The target was 3-dehydroquinate dehydratase from a Chloroflexota bacterium.

Target sequence: MSNNLEILIINGPNLNMLGKRETSIYGTRTLEQINSDLVKKVSEEKVNLAFFQSNHEGEILDFMHKSNNKIDGCIINAGALTHSSTALHDAIKSVDFPCVEVHMSNIYSRKEIWRQKSLIAPVVLGTVQGFGENSYEAAVKLIVKSIKD

Starting minibinder sequence: NRLADIFKSDEDYEEYDYTYTSKDEDGKEITYYVSVFKHKDDEDGNPYAFIETSDGLFEIGRMSKEDFKLFQ

Predicted starting complex, target first:
Amino acid sequence: MSNNLEILIINGPNLNMLGKRETSIYGTRTLEQINSDLVKKVSEEKVNLAFFQSNHEGEILDFMHKSNNKIDGCIINAGALTHSSTALHDAIKSVDFPCVEVHMSNIYSRKEIWRQKSLIAPVVLGTVQGFGENSYEAAVKLIVKSIKD
Amino acid sequence: NRLADIFKSDEDYEEYDYTYTSKDEDGKEITYYVSVFKHKDDEDGNPYAFIETSDGLFEIGRMSKEDFKLFQ
């Protein structure tokens, strides 16, 4: 039996295409490579990571609801749902575990003002953005520290 | 993993387990432990797949109906 924290990492729409398209823009690293490296990078943190990716709002909502009483925390890169999903906002508010929002880029540097706004920011524990893959690593370390405080 | 308990404790889901070995992009041998959970009453629904690897990666996703038929 493990004392490890159970942390669910959710990636939203289109993040399954990292490293597979437009690599000059988004990099050559696949989501699978990023996830595998993240496990290694946080191996000292006494966590068990689980990874869930979906392009479908409803699947993300349903799985978040099913995760009640099963996990200690959630890290979410919601992709475009960040800017459009009031349903995701409400799900994050309603679940019994804290969530940390992540973005690989700095969303405040985007050209379109609506891409600079996060509908989920008001209901997450905190936000880490702009550090590429390191945003996930930082978020894991921060949520673990926050849970243990 | 406590997430698997979502479906292991649910009498409406059937569990199907598979094990296979493949090589990663560096040629290293990786074993995949796959648990597929299908709702008994939803023939058209996509099952959940819980995938754990021998090097410690744990992924969850929806399996297409077509892929599920290939495993049976």

All complexes were modeled and all binding outcomes predicted from them; nothing was measured.

The first variant combined Asp5→Gly, Ile6→Val and Phe58→Tyr. In the binder's first helix, Asp5 had grazed target Lys70, and Ile6 had rested against target Phe63, Lys66 and Lys70. Phe58, in the fourth strand, had contacted target Ala50 and shared a backbone hydrogen bond with target Phe51. The predicted grip was far looser than before, and the starting design remained the parent. No reliable bound arrangement emerged. Glycine may have destabilized the helix, but the three effects could not be separated.

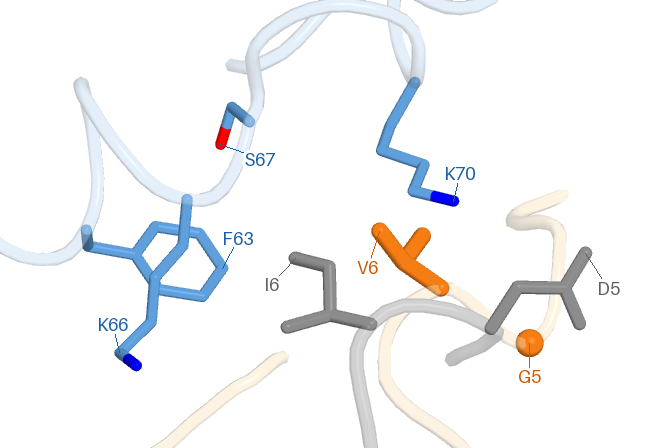
Ile6→Val and Asp5→Gly overlaid on the parent's pose, with old side chains in gray, new ones in orange, and target Phe63, Lys66, Ser67 and Lys70 in blue. Dashes in these pictures mark polar contacts in a single prediction; some don't hold up in repeat predictions, and the text doesn't count them.

Ser9→Asp altered a first-helix residue that had no stable contact with the target. Computed against the parent, the mutation was about neutral for binding and was not kept. The aspartate also found no partner, which probably explained why the added charge mattered little.

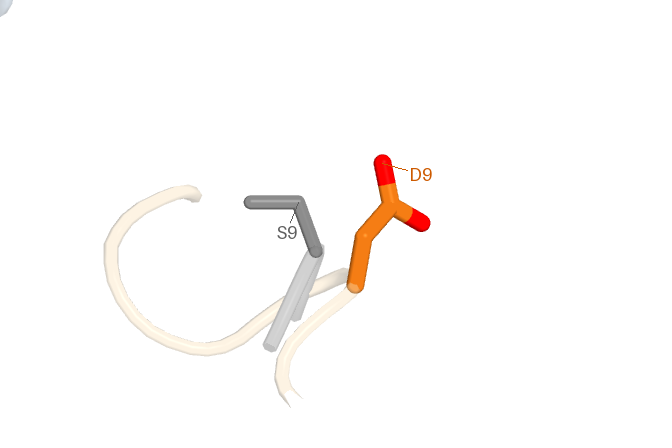
Ser9→Asp, with no target residue near enough to show.

Phe58→Leu replaced the aromatic ring lying against target Ala50 with a smaller, aliphatic side chain. In the predictions this looked like an improvement, and the variant became the parent. Leu58 preserved the Ala50 contact and the backbone bond to target Phe51, while binder Leu57 gained contact with target Ser36 and binder Glu59 formed a hydrogen bond to target Asn35. The reduced bulk may have let the strand settle more closely along the target.

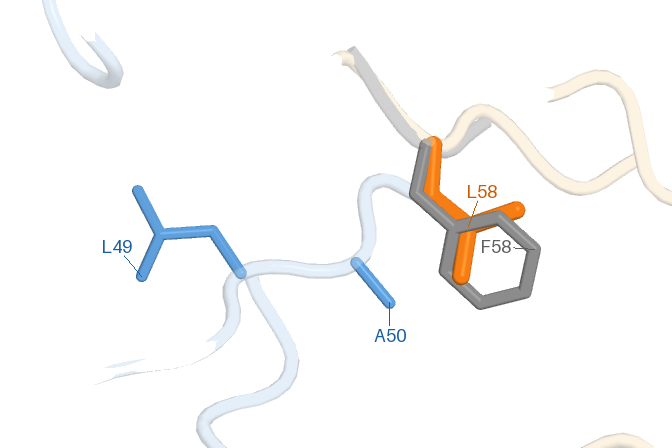
Phe58→Leu beside target Leu49 and Ala50.

Leu57→Trp, Ile60→Val and Arg62→Leu were introduced together in the fourth strand. Leu57 had touched target Asn35, Ser36 and Phe51, Ile60 had met target Phe51, Phe52 and Phe63, and Arg62 had lain against target Glu59. The variant was predicted to engage the target much less strongly than the parent and was discarded. All three positions kept their partners, and Trp57 also reached target Val39, but the hydrogen bonds from binder Asn1 to target Glu6 and from binder Glu59 to target Asn35 disappeared. Removing a positive charge beside a target glutamate may have added to the cost.

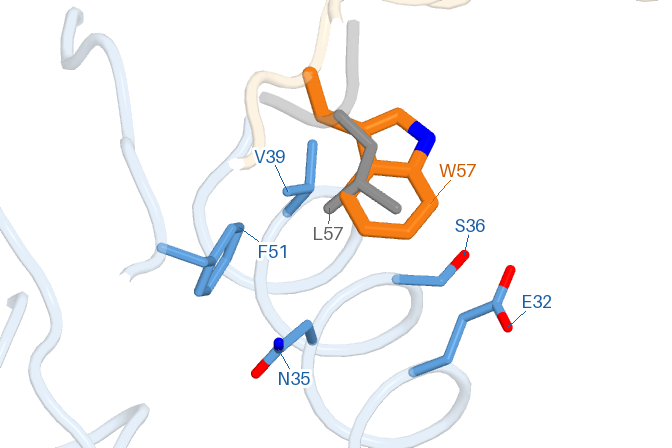
Leu57→Trp among target Glu32, Asn35, Ser36, Val39 and Phe51.

The next variant carried Leu3→Tyr, Phe7→Lys and Tyr48→Trp. In the first helix, Leu3 had nestled against target Phe63, Ser67 and Ile71, and Phe7 against target Lys66; Tyr48, in the third strand, had covered target Phe63 and Lys66. The modeled hold on the target was much looser, and the parent was retained. The binder could not be placed with confidence. Crowding by the larger rings and repulsion between binder Lys7 and target Lys66 were both plausible causes.

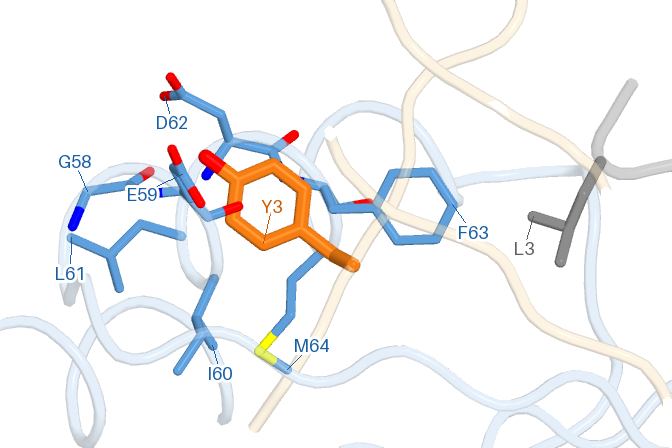
Leu3→Tyr overlaid on the parent's pose, with target residues Gly58 through Met64.

Leu3→Phe, made alone, changed the binder's contact with target Phe63, Ser67 and Ile71. The computed effect on binding was negative, and the mutation was dropped. Phe3 kept target Ile71 but otherwise moved to target Glu6, Ile7, Leu8, Asn48, Leu49 and Ala50. Binder Arg2 gained a salt bridge to target Glu6 but lost its packing and hydrogen bond with target Lys70. The ring apparently drew the start of the helix into a different position, where broader contact did not make up for what was lost.

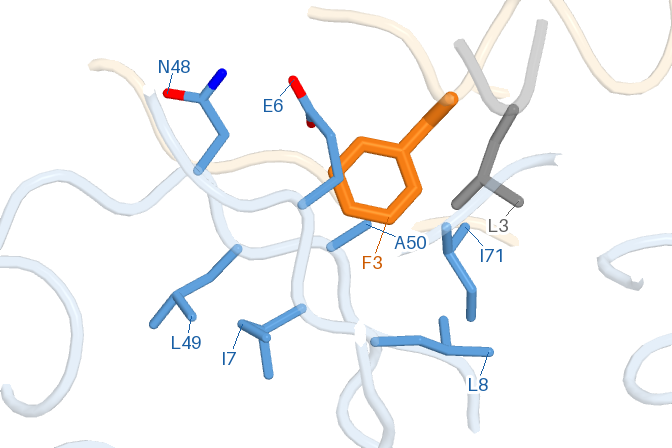
Leu3→Phe with target Glu6, Ile7, Leu8, Asn48, Leu49, Ala50 and Ile71.

Ile60→Gly removed a fourth-strand side chain that had packed against target Phe52 and Phe63, at a position whose backbone paired with target Phe51. The prediction pointed to a large step backward, so Ile60 stayed. Modeling gave no dependable complex. Glycine probably left the two target rings without a hydrophobic partner and made the strand too flexible to pair well.

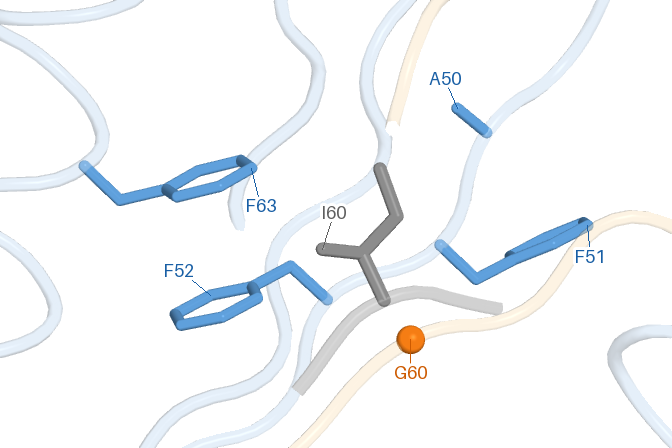
Ile60→Gly near target Ala50, Phe51, Phe52 and Phe63.

Leu3→Met put a longer, unbranched side chain where leucine had met target Phe63, Ser67 and Ile71. This variant was expected to bind far less strongly than the parent and was set aside. Met3 touched target Leu8, Ala50 and Ile71 instead. Binder Asn1 and Arg2 lost their hydrogen bonds to the target, and binder Tyr48 came away from target Lys66. New contacts, including a salt bridge from binder Asp10 to that lysine, did not compensate. Like phenylalanine, methionine left target Phe63 and Ser67, suggesting that leucine's shape mattered beyond its hydrophobicity.

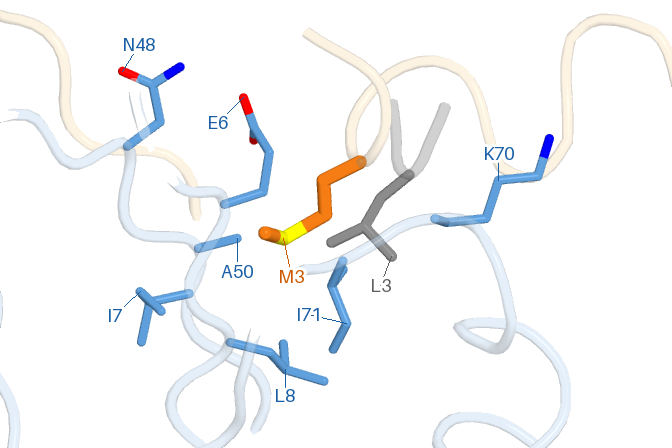
Leu3→Met with nearby target residues, including Leu8, Ala50, Lys70 and Ile71.

Leu58→Tyr returned an aromatic ring to the strand position beside target Ala50. The predicted grip loosened sharply, and leucine was retained. Tyr58 kept the Ala50 contact and the backbone bond to target Phe51, and binder Arg62 gained a salt bridge to target Glu59. However, binder Leu57 lost target Ser36, and binder Asn1 lost its bond to target Glu6. The ring may have displaced the strand, although these modest changes did not account for the size of the loss.

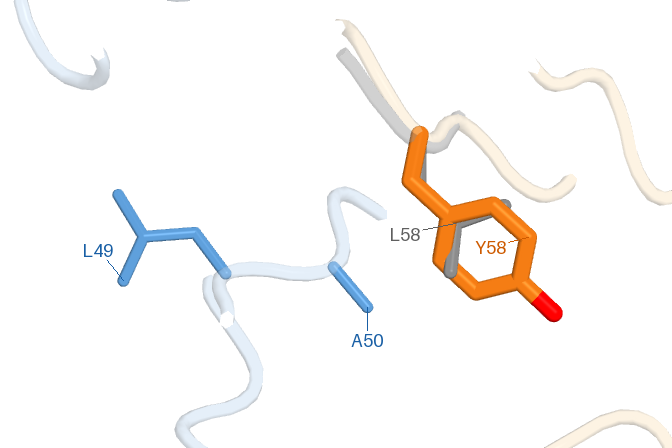
Leu58→Tyr beside target Leu49 and Ala50.

Tyr48→Arg exchanged the third-strand ring that had leaned on target Phe63 and Lys66 for a flexible, positively charged side chain. Relative to the parent, the computed outcome was strongly negative for binding, and the mutation was rejected. No credible docked structure was obtained. Arginine probably sacrificed aromatic packing while bringing a like charge close to the target lysine.

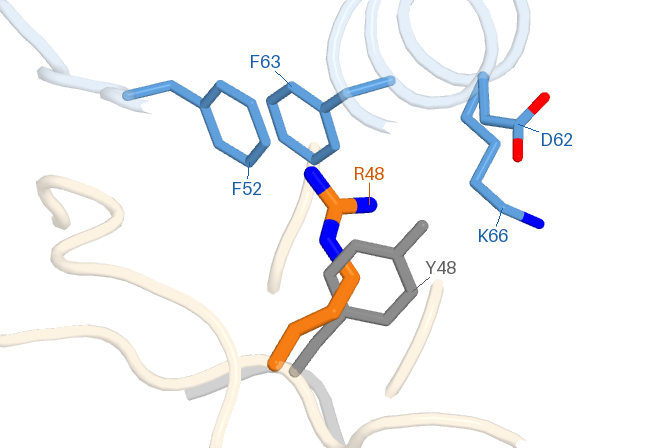
Tyr48→Arg overlaid on the parent's pose, with target Phe52, Asp62, Phe63 and Lys66.

Ala4→Tyr enlarged a first-helix residue that had made no persistent contact with the target. As modeled, it appeared to be a step forward, and the variant became the parent. Tyr4 made no stable target contact either, but binder Asp5 now packed against target Lys70, and binder Ile6 recovered the contact with target Phe63 seen in the starting design. The benefit was therefore probably indirect, perhaps through a small change in how the helix sat.

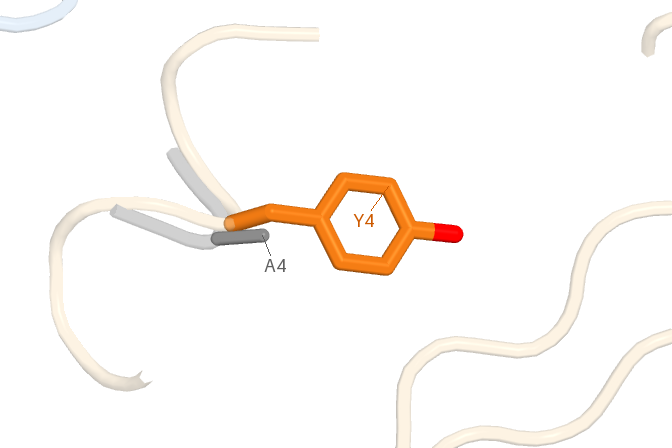
Ala4→Tyr, with no target residue near enough to show.

Leu58→Trp placed the largest aromatic side chain at the position that had touched target Ala50 and paired with target Phe51. Predicted engagement was far weaker than the parent's, and the mutation was not kept. The variant had no well-defined binding mode. Together with the phenylalanine and tyrosine results, this suggested that the site accommodated aromatic bulk poorly.

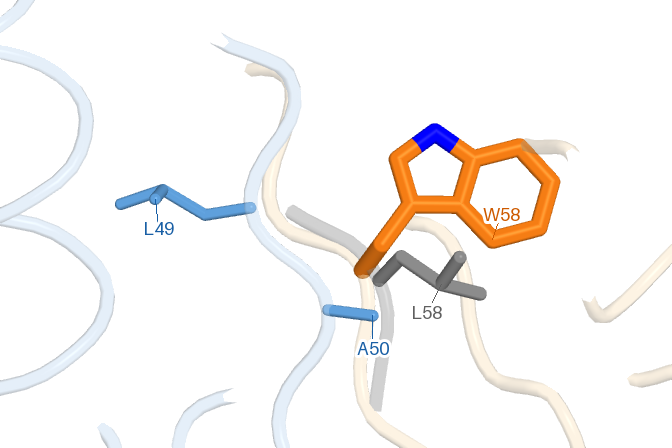
Leu58→Trp beside target Leu49 and Ala50.

Leu3→Phe was then combined with Ile51→Ser and Leu70→Ala. Leu3 had contacted target Phe63, Ser67 and Ile71, whereas Ile51 in the binder's third strand and Leu70 in its second helix had no regular target partners. The predicted grip was neither clearly tighter nor looser, and the parent stood. Phe3 again shifted toward target Leu8, Ala50 and their neighbors, and binder Arg2 again left target Lys70, while binder Ile6 gained target Ser67. The contacts did not explain why phenylalanine was tolerated here; either companion mutation or the inherited Tyr4 could have contributed.

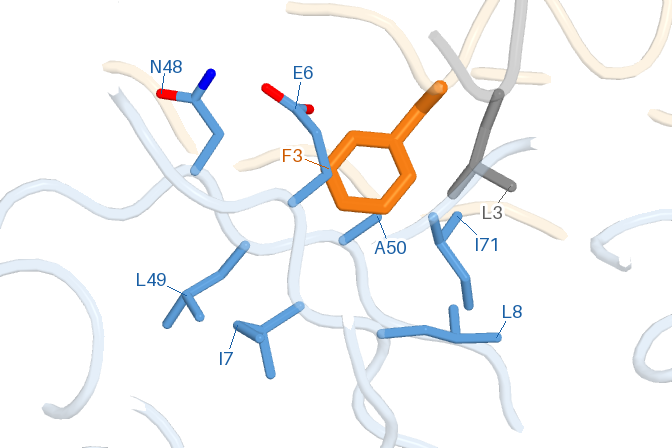
Leu3→Phe among target Glu6, Ile7, Leu8, Asn48, Leu49, Ala50 and Ile71.

Another variant joined Arg2→Phe, Glu59→Thr and Ile60→Leu. In the first helix, Arg2 had bonded to the backbone of target Lys70 and formed a salt bridge with target Asp72. In the fourth strand, Glu59 had bonded to target Asn35 while lying near target Glu32, and Ile60 had contacted target Phe51, Phe52 and Phe63. The computed result was strongly unfavorable for binding, and the variant was discarded. No trustworthy complex was found. Loss of the arginine's polar interactions or of isoleucine's strand-favoring branched shape could have been responsible, but neither was isolated.

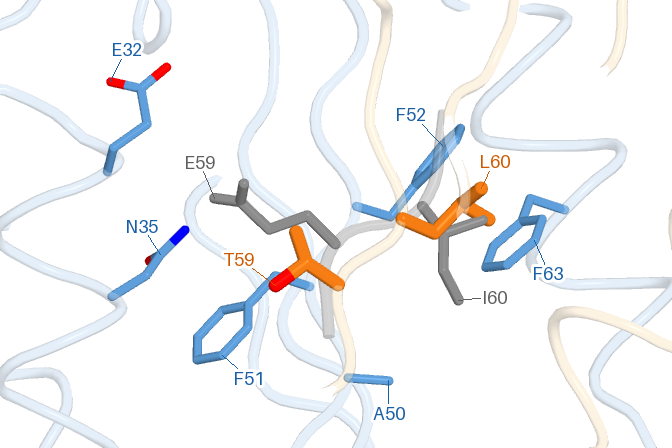
Ile60→Leu and Glu59→Thr with target Glu32, Asn35, Ala50, Phe51, Phe52 and Phe63.

Phe7→Met replaced the first-helix ring that had rested on target Lys66. In the predictions it looked like a major setback, and Phe7 was retained. The binder's position on the target became uncertain. A flat, rigid ring may have supported the lysine's hydrocarbon stem, or the binder's own helix packing, better than a flexible methionine could.

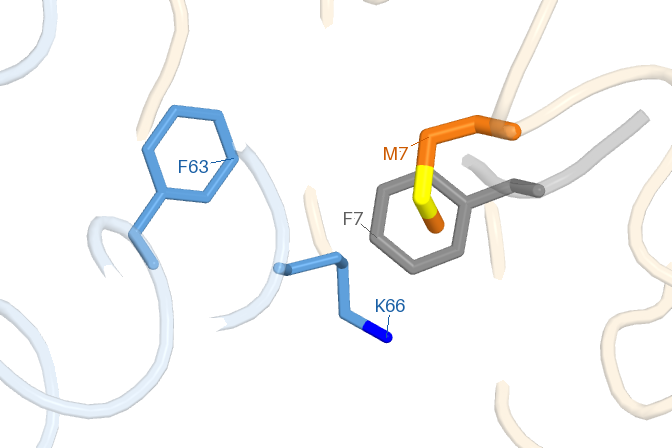
Phe7→Met near target Phe63 and Lys66.

Asn1→Ser, Asn46→Lys and Glu59→Thr were tested together. The binder's terminal Asn1 had bonded to target Glu6, its loop residue Asn46 had lacked a stable partner, and its Glu59 had bonded to target Asn35 close to the like-charged target Glu32. The variant was predicted to engage the target more strongly than the parent and replaced it. Ser1 kept the bond to target Glu6, Lys46 formed a salt bridge with target Glu59, and Thr59 only brushed target Phe51. The new charge pair and relief of repulsion may both have helped, although no single mutation could be credited.

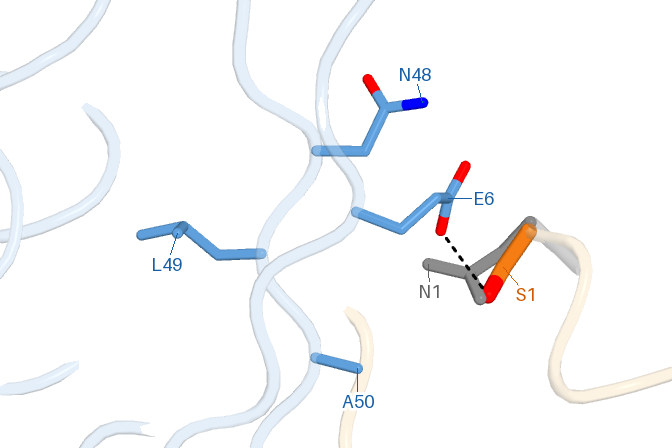
Asn1→Ser with target Glu6, Asn48, Leu49 and Ala50.

Ser9→Asp was tried on this parent, in which the first-helix serine still had no lasting target contact. The computed effect on binding was essentially flat, and serine was retained. Asp9 again formed no stable interaction with the target, consistent with a position outside the interface.

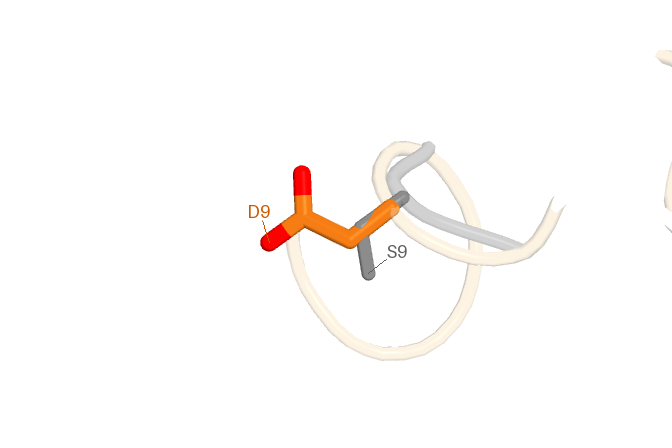
Ser9→Asp, with no target residue within drawing range.

The best design carried Asn1→Ser, Ala4→Tyr, Asn46→Lys, Phe58→Leu and Glu59→Thr. It was predicted to bind far better than the starting design, and its interface was modeled with confidence.

Final sequence: SRLYDIFKSDEDYEEYDYTYTSKDEDGKEITYYVSVFKHKDDEDGKPYAFIETSDGLLTIGRMSKEDFKLFQ

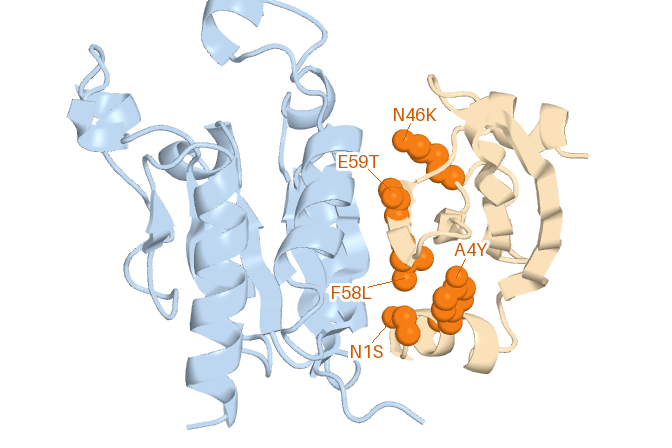
The final complex, with the target in pale blue, the binder in pale orange, and side chains that differ from the start as orange spheres.

Overall, the predictions favored a binder that paired a strand with the backbone of target Phe51 and surrounded target Phe63 with hydrophobic side chains. In that strand, the preferred residues were a compact leucine at position 58, against target Ala50, and isoleucine at position 60, against target Phe52 and Phe63, flanked by binder Leu57 and Arg62. On the target helix, binder Leu3 and Ile6 supplied branched aliphatic packing, while the rings of binder Phe7 and Tyr48 lay against target Lys66.

Around this core, the favored design had complementary polar groups: Ser1 bonded to target Glu6, Arg2 paired with target Asp72, Lys46 paired with target Glu59, and a neutral Thr59 replaced the acid near target Glu32. These preferences were less certain because the positions were changed only in combinations. Tyr4 improved predicted binding without a stable target contact of its own.

The predictions argued against aromatic residues at binder position 58, glycine at 60, arginine at 48, and methionine at 3 or 7, while variants with phenylalanine at 3 were at best neutral. Within the hydrophobic core, they favored side chains of matching shape over larger ones that reached more of the target.